Designing a minibinder for a Spirochaetales S33 aminopeptidase-domain protein

The target is a serine aminopeptidase S33 domain-containing protein from a Spirochaetales bacterium: MGTGSSQGLLGKVGKLIARSHVSKHGSKHPDALLDKMSFGSYNKKIPNAQTPFDWLSRDKEQVADYIEDPLCGFVCTSKFFEDLLDGIEMANNRVLARKLPVDLPLLIISGTEDPVGGYGKGVRKVYELYRDCNISDITLTLIPEARHELLQETNRQSTKEYLYNWMKQRL

The starting binder has 75 residues: QRRRRLKALIIIGASPADLLALARLAKEFGDPFRDRFEKLFTGDIDPEDFIRLFDDMAKEARRHRAPFIVPVERD

The two are predicted to dock like this:
């Protein structure tokens, strides 16, 4: 589910399901099946997970704030999943990777325990592709032990200081 | 007419697919974040204002489950 491959049978089946659900129930239908297929495995590496959202952060107070926020934690719609799966299919196109300006500094920052980035390995593969496309100033920074929401993680202050310094050097 | 140029991109917590489709994702999910940065970056930025900006954008990105893409522009 966190794979970048849209050519697999699962990606094609998920897209067909999303289109069927949009046609049958409308674009704004909360889609528990597709939500589980997309995000349901994200807690699997977390021992004794307490909520469906523990993969967001090691800071339990931040996870609780997410759950309590009425604008957060909702089940995504069938249209959202259709758009997401279309985006994954497009991302397998090397032409899109080449649309980034080669002289634009890029920082890709992700947690090593973040399932969205493939626990670091998925984002590293894309970092390497961009370097092969001659992007001249690209940085990959993997934050040890951090989960998905780096700015709400337990070490968020050092991460924010890192971001400031990286950007300041390039202003 | 003076034209602000994009100086950098900071991409936080994105999936590999999101990274490969940056142009589309920036159009669909990133524009509100860019507008906030354009209003806040007017020269030398104080570190505390910078951190506060990132806190605000992180809360907004959290609500949309969107990749957090920060365009950086020059004055």
């Amino acid at each position: 589910m966190g794979t970048g491959s849209s050519q697999g049978l699962l990606g094609k089946v998920g897209k067909l399901i999303a289109r069927s659900h949009v046609s049958k129930h409308g674009s704004k239908h909360p889609d528990a099946l597709l939500d589980k297929m997309s995000f349901g495995s994200y807690n699997k590496k977390i021992p004794n997970a307490q909520t469906p959202f523990d993969w967001l952060s090691r800071d339990k107070e931040q996870v609780a704030d997410y759950i309590e926020d009425p604008l957060c934690g909702f089940v995504c719609t069938s249209k959202f999943f259709e758009d997401l799966l279309d985006g994954i299919e497009m991302a397998n196109n090397r032409v899109l990777a080449r649309k980034l300006p080669v002289d634009l500094p890029l920082l890709i920052i992700s947690g090593t325990e973040d399932p969205v980035g493939g626990y670091g390995k998925g984002v590293r593969k894309v970092y390497e592709l961009y370097r092969d496309c001659n992007i001249s100033d690209i940085t990959l920074t993997l934050i040890p032990e951090a989960r998905h929401e780096l700015l709400q993680e337990t070490n968020r202050q050092s991460t924010k200081e890192y971001l400031y310094n990286w950007m300041k050097q390039r202003l | 007419q003076r034209r602000r140029r994009l100086k950098a991109l900071i991409i936080i917590g994105a999936s590999p697919a999101d990274l490969l489709a940056l142009a589309r994702l920036a159009k669909e999910f990133g524009d509100p974040f860019r507008d906030r940065f354009e209003k806040l970056f007017t020269g030398d930025i104080d570190p505390e204002d910078f951190i506060r900006l990132f806190d605000d954008m992180a809360k907004e990105a959290r609500r949309h489950r969107a990749p957090f893409i920060v365009p950086v522009e020059r004055d």

The site includes a largely hydrophobic target strand, L106 to S110, the loop from H148 to Q152, and surrounding helices that mix nonpolar and charged side chains. All structures and binding changes here are a computer model's predictions, not laboratory observations. The starting binder has no reliable modelled position on the target and serves as the first working design. Mutations always refer to the binder.

1. Q: Say we engineer A8→P/I11→Q into the binder. Is the prediction a gain, a loss, or no real change in binding? A: A loss. Both positions lie in the first strand, and no dependable pose emerges before or after, so contacts cannot explain the result. In general, proline removes a backbone hydrogen-bond donor that a strand may need, and glutamine makes a hydrophobic position polar. The starting design stays.

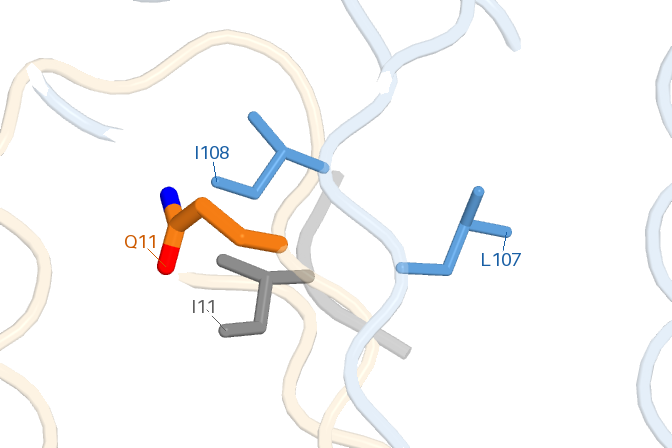
I11→Q near target L107 and I108, with the old side chain in gray, the new one in orange and target residues in blue. Only one of the repeated predictions is pictured each time, with dashes for its possible hydrogen bonds; some don't hold up in repeat predictions, and the text doesn't count them.

2. Q: Is A17→D/R24→Q predicted to make the binder stickier toward the target? A: No, likely about unchanged. In the first helix, the new D17 rests against target I88, while Q24 finds no lasting partner. A carboxylate gains little from a hydrocarbon neighbor, which may be why the contact brings no clear benefit. Neither mutation is kept.

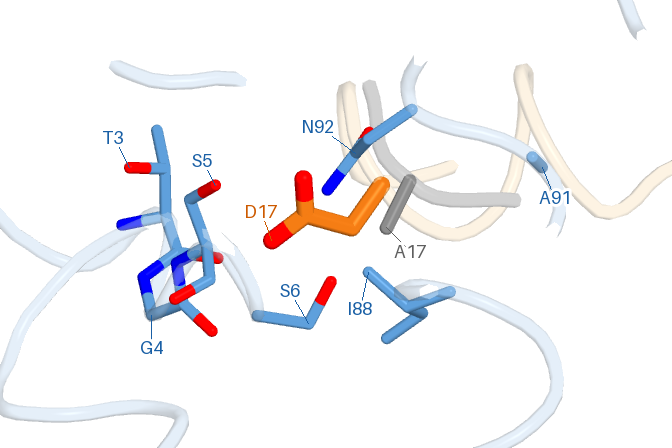
A17→D with target I88, A91, N92 and the stretch from T3 to S6.

3. Q: Is the L22→A/A58→V candidate a stronger binder than the working design in the model? A: No, weaker. It trims a hydrophobic side chain in the first helix and puts a β-branched residue, less suited to helices, in the third. Either could unsettle the fold, but the placement remains too uncertain to offer an explanation. The candidate is dropped.

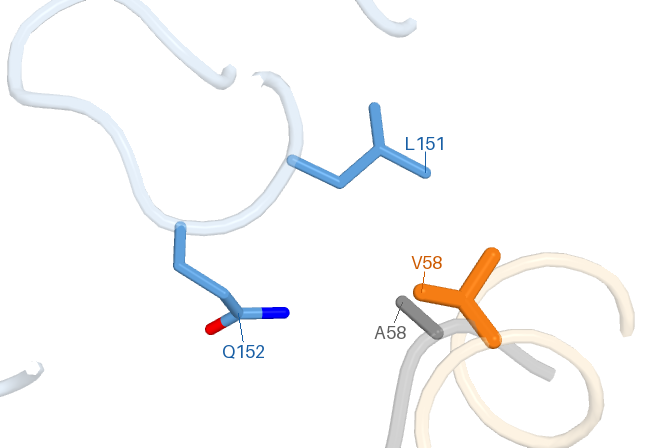
A58→V beside target L151 and Q152.

4. Q: Quick check on G13→K/P16→S: predicted gain, loss, or wash? A: Loss. A flexible loop glycine becomes long and charged, and a rigid proline early in the first helix becomes small and polar. The model still cannot place the binder with confidence, leaving the cause open. The start remains the working design.

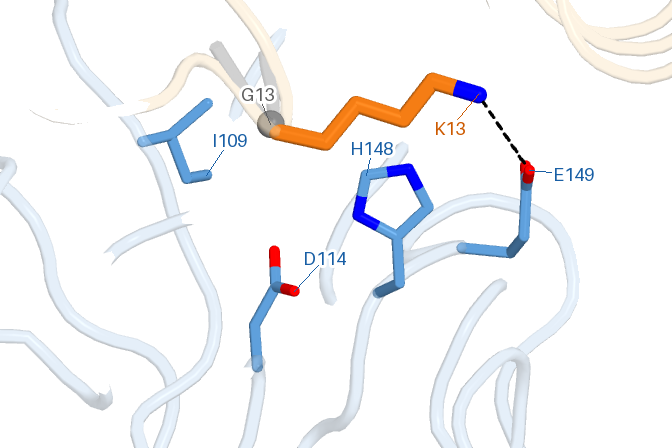
G13→K near target I109, D114, H148 and E149.

5. Q: Does the I10→L/F68→W candidate lose predicted affinity for the target? A: Yes, affinity is lost in the model. These swaps in the first and second strands stay hydrophobic, although leucine favors strands less than isoleucine does and tryptophan needs more room than phenylalanine. Without a settled pose, those are only possible reasons. Both are discarded.

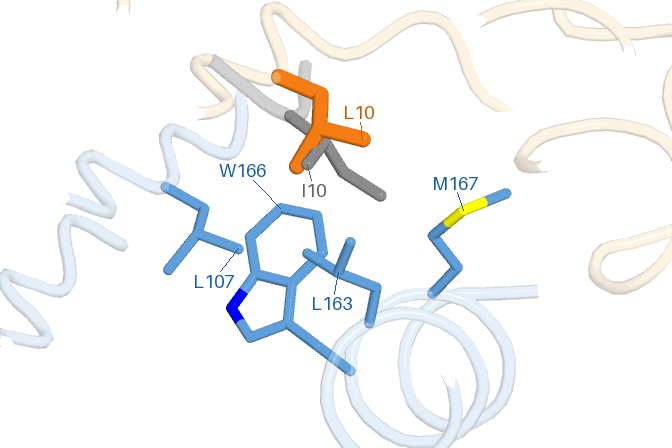
I10→L among target L107, L163, W166 and M167.

6. Q: What is your best estimate of whether K7→R/F54→I strengthens, weakens or preserves binding? A: Strengthens, by the computed estimate. A defined pose now appears. R7, in the first strand, hydrogen-bonds to the backbone of target R170 and lies against target L171. I54, in the third helix, meets target L151. Arginine's guanidinium suits a backbone carbonyl and isoleucine suits a leucine surface, so either could help seat the binder. This becomes the working design.

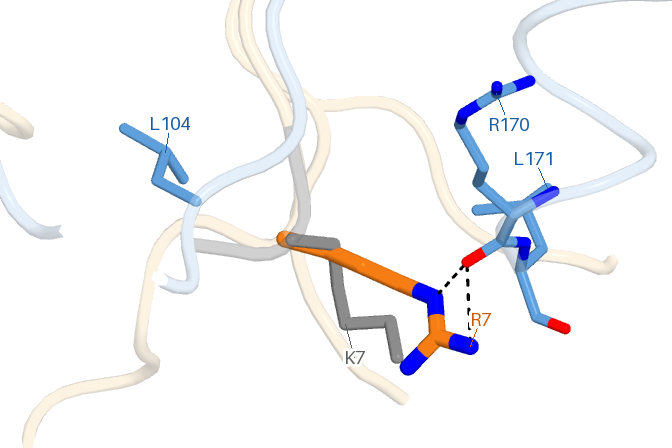
K7→R with target L104, R170 and L171.

7. Q: Suppose we introduce G13→N/A17→G. Should we expect a gain, a loss, or no real change? A: A predicted gain. Loop residue 13 keeps its backbone hydrogen bond with target I109. As asparagine, it also touches target H148 and E149 and bonds to the backbone of target L150, a fitting job for a short amide. Helix residue 17 gives up target I88 and only grazes target D83. Binder I12 gains packing on target L151 and L163, and binder A14 forms a backbone bond with target I109, while binder L20 and R24 lose some packing. Better anchoring at the strand's end plausibly outweighs those losses. Both mutations carry forward.

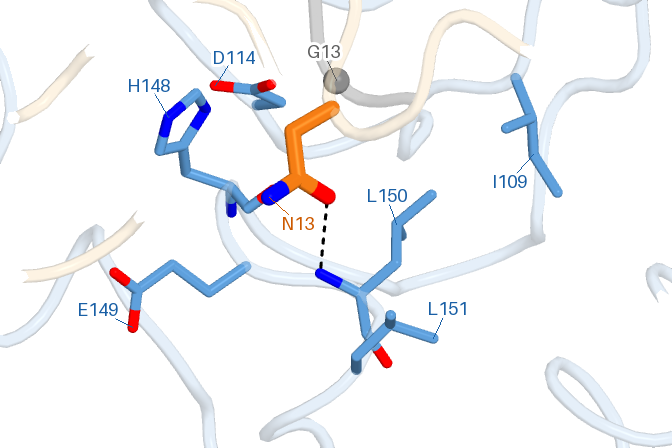
G13→N with target I109, D114 and H148 to L151.

8. Q: Is F33→Q/R34→F likely to make the binder stickier in the model? A: No, likely less sticky. In the second helix, F33 packs against target P101 and R34 forms a salt bridge with target D103. Neither replacement holds a steady contact, and binder L6, L19 and A26 also lose packing. An aromatic ring for the proline and a positive charge for the aspartate seem the better matches. The working design stands.

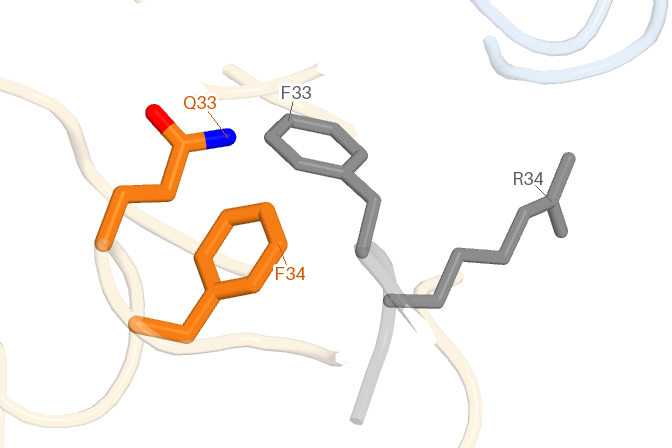
R34→F/F33→Q, with the old binder laid onto the new pose and no target residue near enough to draw.

9. Q: Is P47→K/I51→F computed to bind more strongly than the working design? A: Yes, more strongly. Both sit in the third helix. K47 retains proline's packing against target Y164 and adds a hydrogen bond to it through its own backbone, which, unlike proline's, has an NH to offer. F51 covers target E161 as well as the K160 that isoleucine touches, perhaps because its broad ring spans their aliphatic stems. Binder I12 loses target L163, but the pair is adopted.

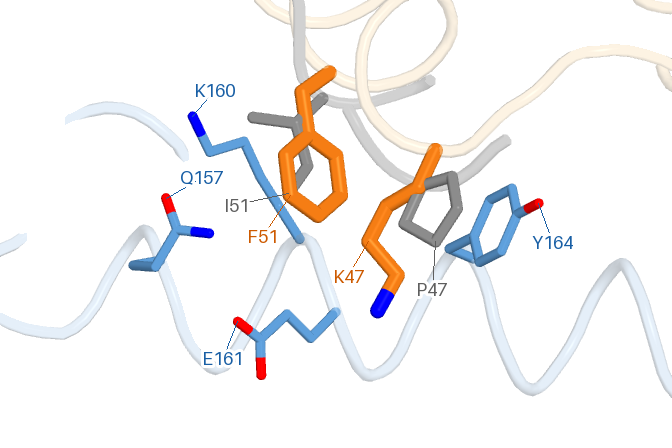
I51→F/P47→K against target Q157, K160, E161 and Y164.

10. Q: A quick call on L9→H/D55→L: does the model give a gain, a loss, or a wash? A: A large loss. Binder L9 packs against target L104 and L106, and its backbone pairs with target P105 and L107. D55, in the third helix, forms a salt bridge with target K160. After mutation, no trustworthy pose remains. Putting a polar ring in a leucine patch and removing a complementary charge could each contribute. Neither is retained.

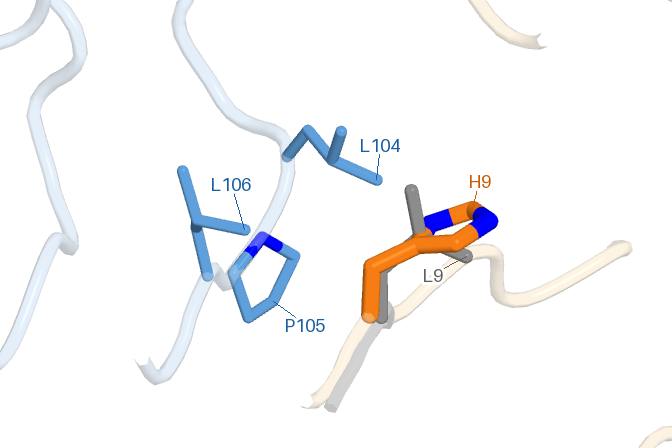
L9→H beside target L104, P105 and L106.

11. Q: Is K27→E/R65→Y expected to cost affinity? A: Yes, predicted affinity falls. In the first helix, E27 trades lysine's packing on target L96 and K99 for a salt bridge with that K99. Loop residue R65 bridges to target D35, hydrogen-bonds to target Y66 and touches target F39 and C76, whereas tyrosine keeps no stable contact. Binder K47 gains a bridge to target E161, but binder R7 loses its hold. The new charge pairs apparently cannot cover the losses, and the candidate is set aside.

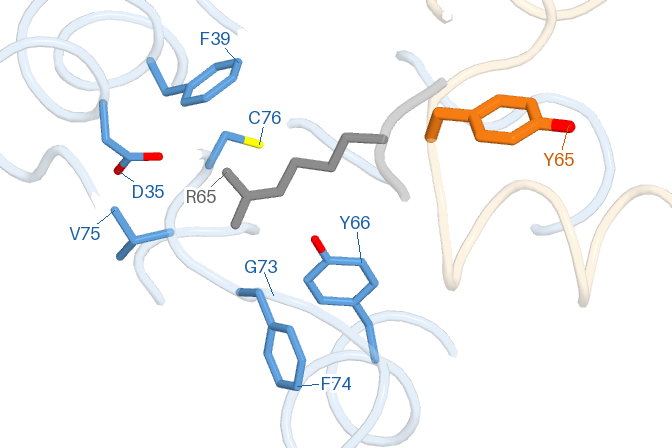
R65→Y with target D35, F39, Y66 and G73 to C76.

12. Q: Would you estimate that P16→H/D46→S strengthens, weakens or preserves binding? A: Weakens, by the model's estimate. Compact P16 nestles against target G117 and G122, while histidine contacts target I88 instead. Along the same helix, binder L19 loses its contact with target I108 and its hydrogen bond to target Y130. Loop position 46 only brushes target Y164 in either form. The bulkier ring may displace the helix, though the two mutations are not tested apart. Neither carries forward.

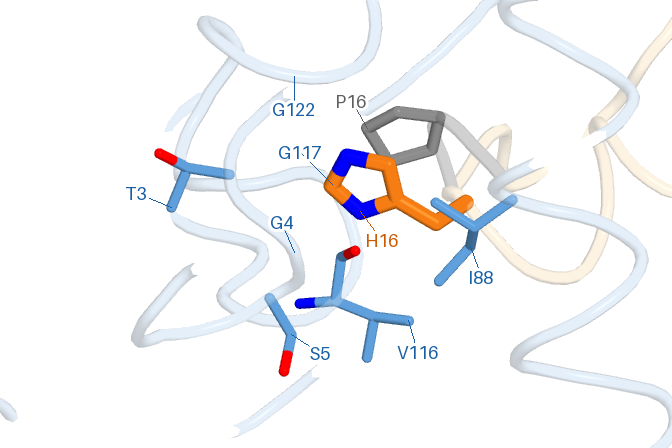
P16→H near target I88, V116, G117 and G122.

13. Q: Say we build in A58→I/R62→Y. Predicted gain, loss, or no real change? A: A large loss. In the third helix, I58 adds target Q152 to alanine's contact with target L151. Binder Y62 keeps much of arginine's packing and its bond to the backbone of target Q62, but cannot form the salt bridge with target E149. The missing charge, or crowding at 58, may explain the drop despite added contacts elsewhere. The working design is unchanged.

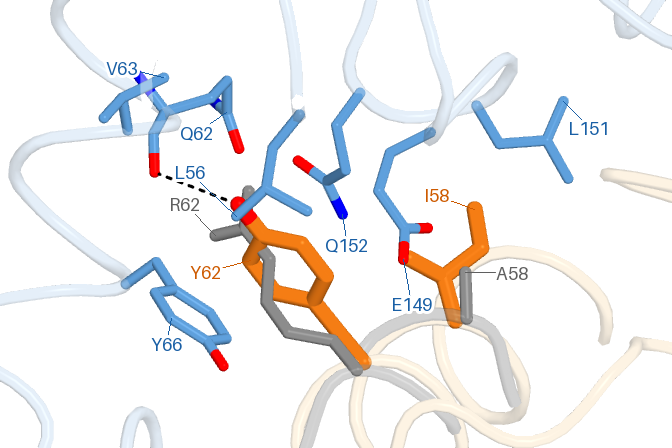
R62→Y/A58→I with target L56, Q62, Y66, E149, L151 and Q152.

14. Q: Is R4→S/I54→M predicted to make the binder stickier? A: Yes, likely stickier. Loop position 4 has no persistent target contact either way, and M54 only skims target L151 and K160, where isoleucine packs. These local contacts do not explain the gain. Elsewhere, binder A21 and L25 now meet target I17, and binder F29 meets target L16, so the benefit may be indirect. Both mutations are kept.

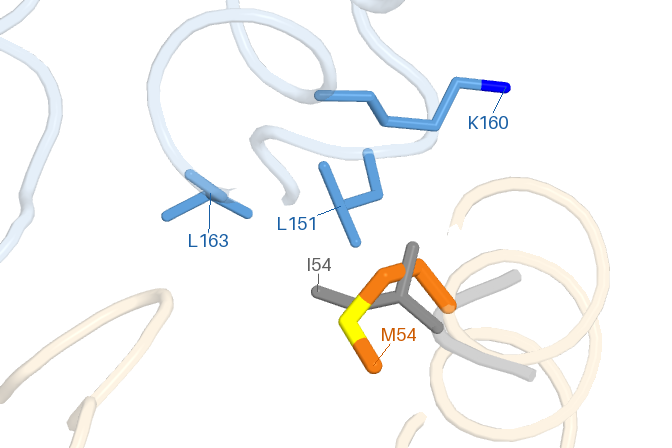
I54→M near target L151, K160 and L163.

15. Q: Is A14→P/L19→F a stronger binder than the working design in the prediction? A: No, far weaker. Loop residue A14 shares a backbone hydrogen bond with target I109; proline loses it and touches target V123. In the first helix, L19 fits against target I108, V126 and Y130, while phenylalanine keeps only V126 of these and reaches target A91. The pose shifts, and binder S15 and P16 lose target V116 and G117. Broken backbone pairing and an oversized ring are both plausible causes. The candidate is dropped.

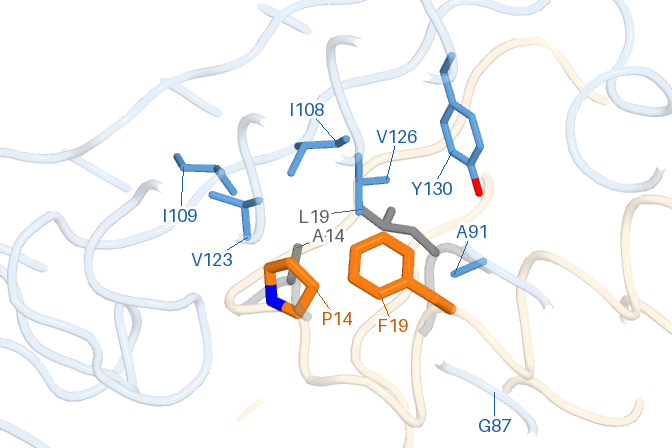
L19→F/A14→P among target A91, I108, I109, V123, V126 and Y130.

The best design overall is candidate 14, carrying R4→S/K7→R/G13→N/A17→G/P47→K/I51→F/I54→M. It has a confident modelled interface and is predicted to bind far better than the start: QRRSRLRALIIINASPGDLLALARLAKEFGDPFRDRFEKLFTGDIDKEDFFRLMDDMAKEARRHRAPFIVPVERD

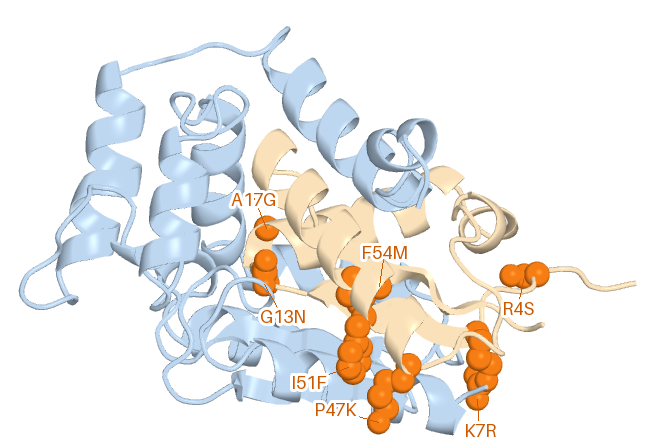
The final complex, with the target in pale blue, the binder in pale orange and side chains that differ from the start as orange spheres.

Because mutations come in pairs, the preferences of single positions remain inferences. The predictions favor a binder strand whose backbone, at 9, 11, 13 and 14, pairs with target P105, L107 and I109. They favor hydrophobic side chains at binder 9, 10 and 12, and a small amide at 13 to reach the target's H148 to L150 loop.

Around that strand, the model prefers compact proline at binder 16, leucine at 19, and nonpolar residues at 21, 25 and 29 against target L16 and I17. Aromatic rings suit binder 33, on target P101, and 50 and 51, along the target helix from Q157 to M167. A free backbone NH appears useful at binder 45 and possibly 47, near target Y164. The favored polar partners are binder R34 with target D103, binder D55 with target K160, binder R62 with target E149, and binder R65 with target Y66.

The predictions argue against proline or polar substitutions in the pairing segment, extra bulk at binder 16, 19 or 58, and exchanging those charged partners for uncharged side chains.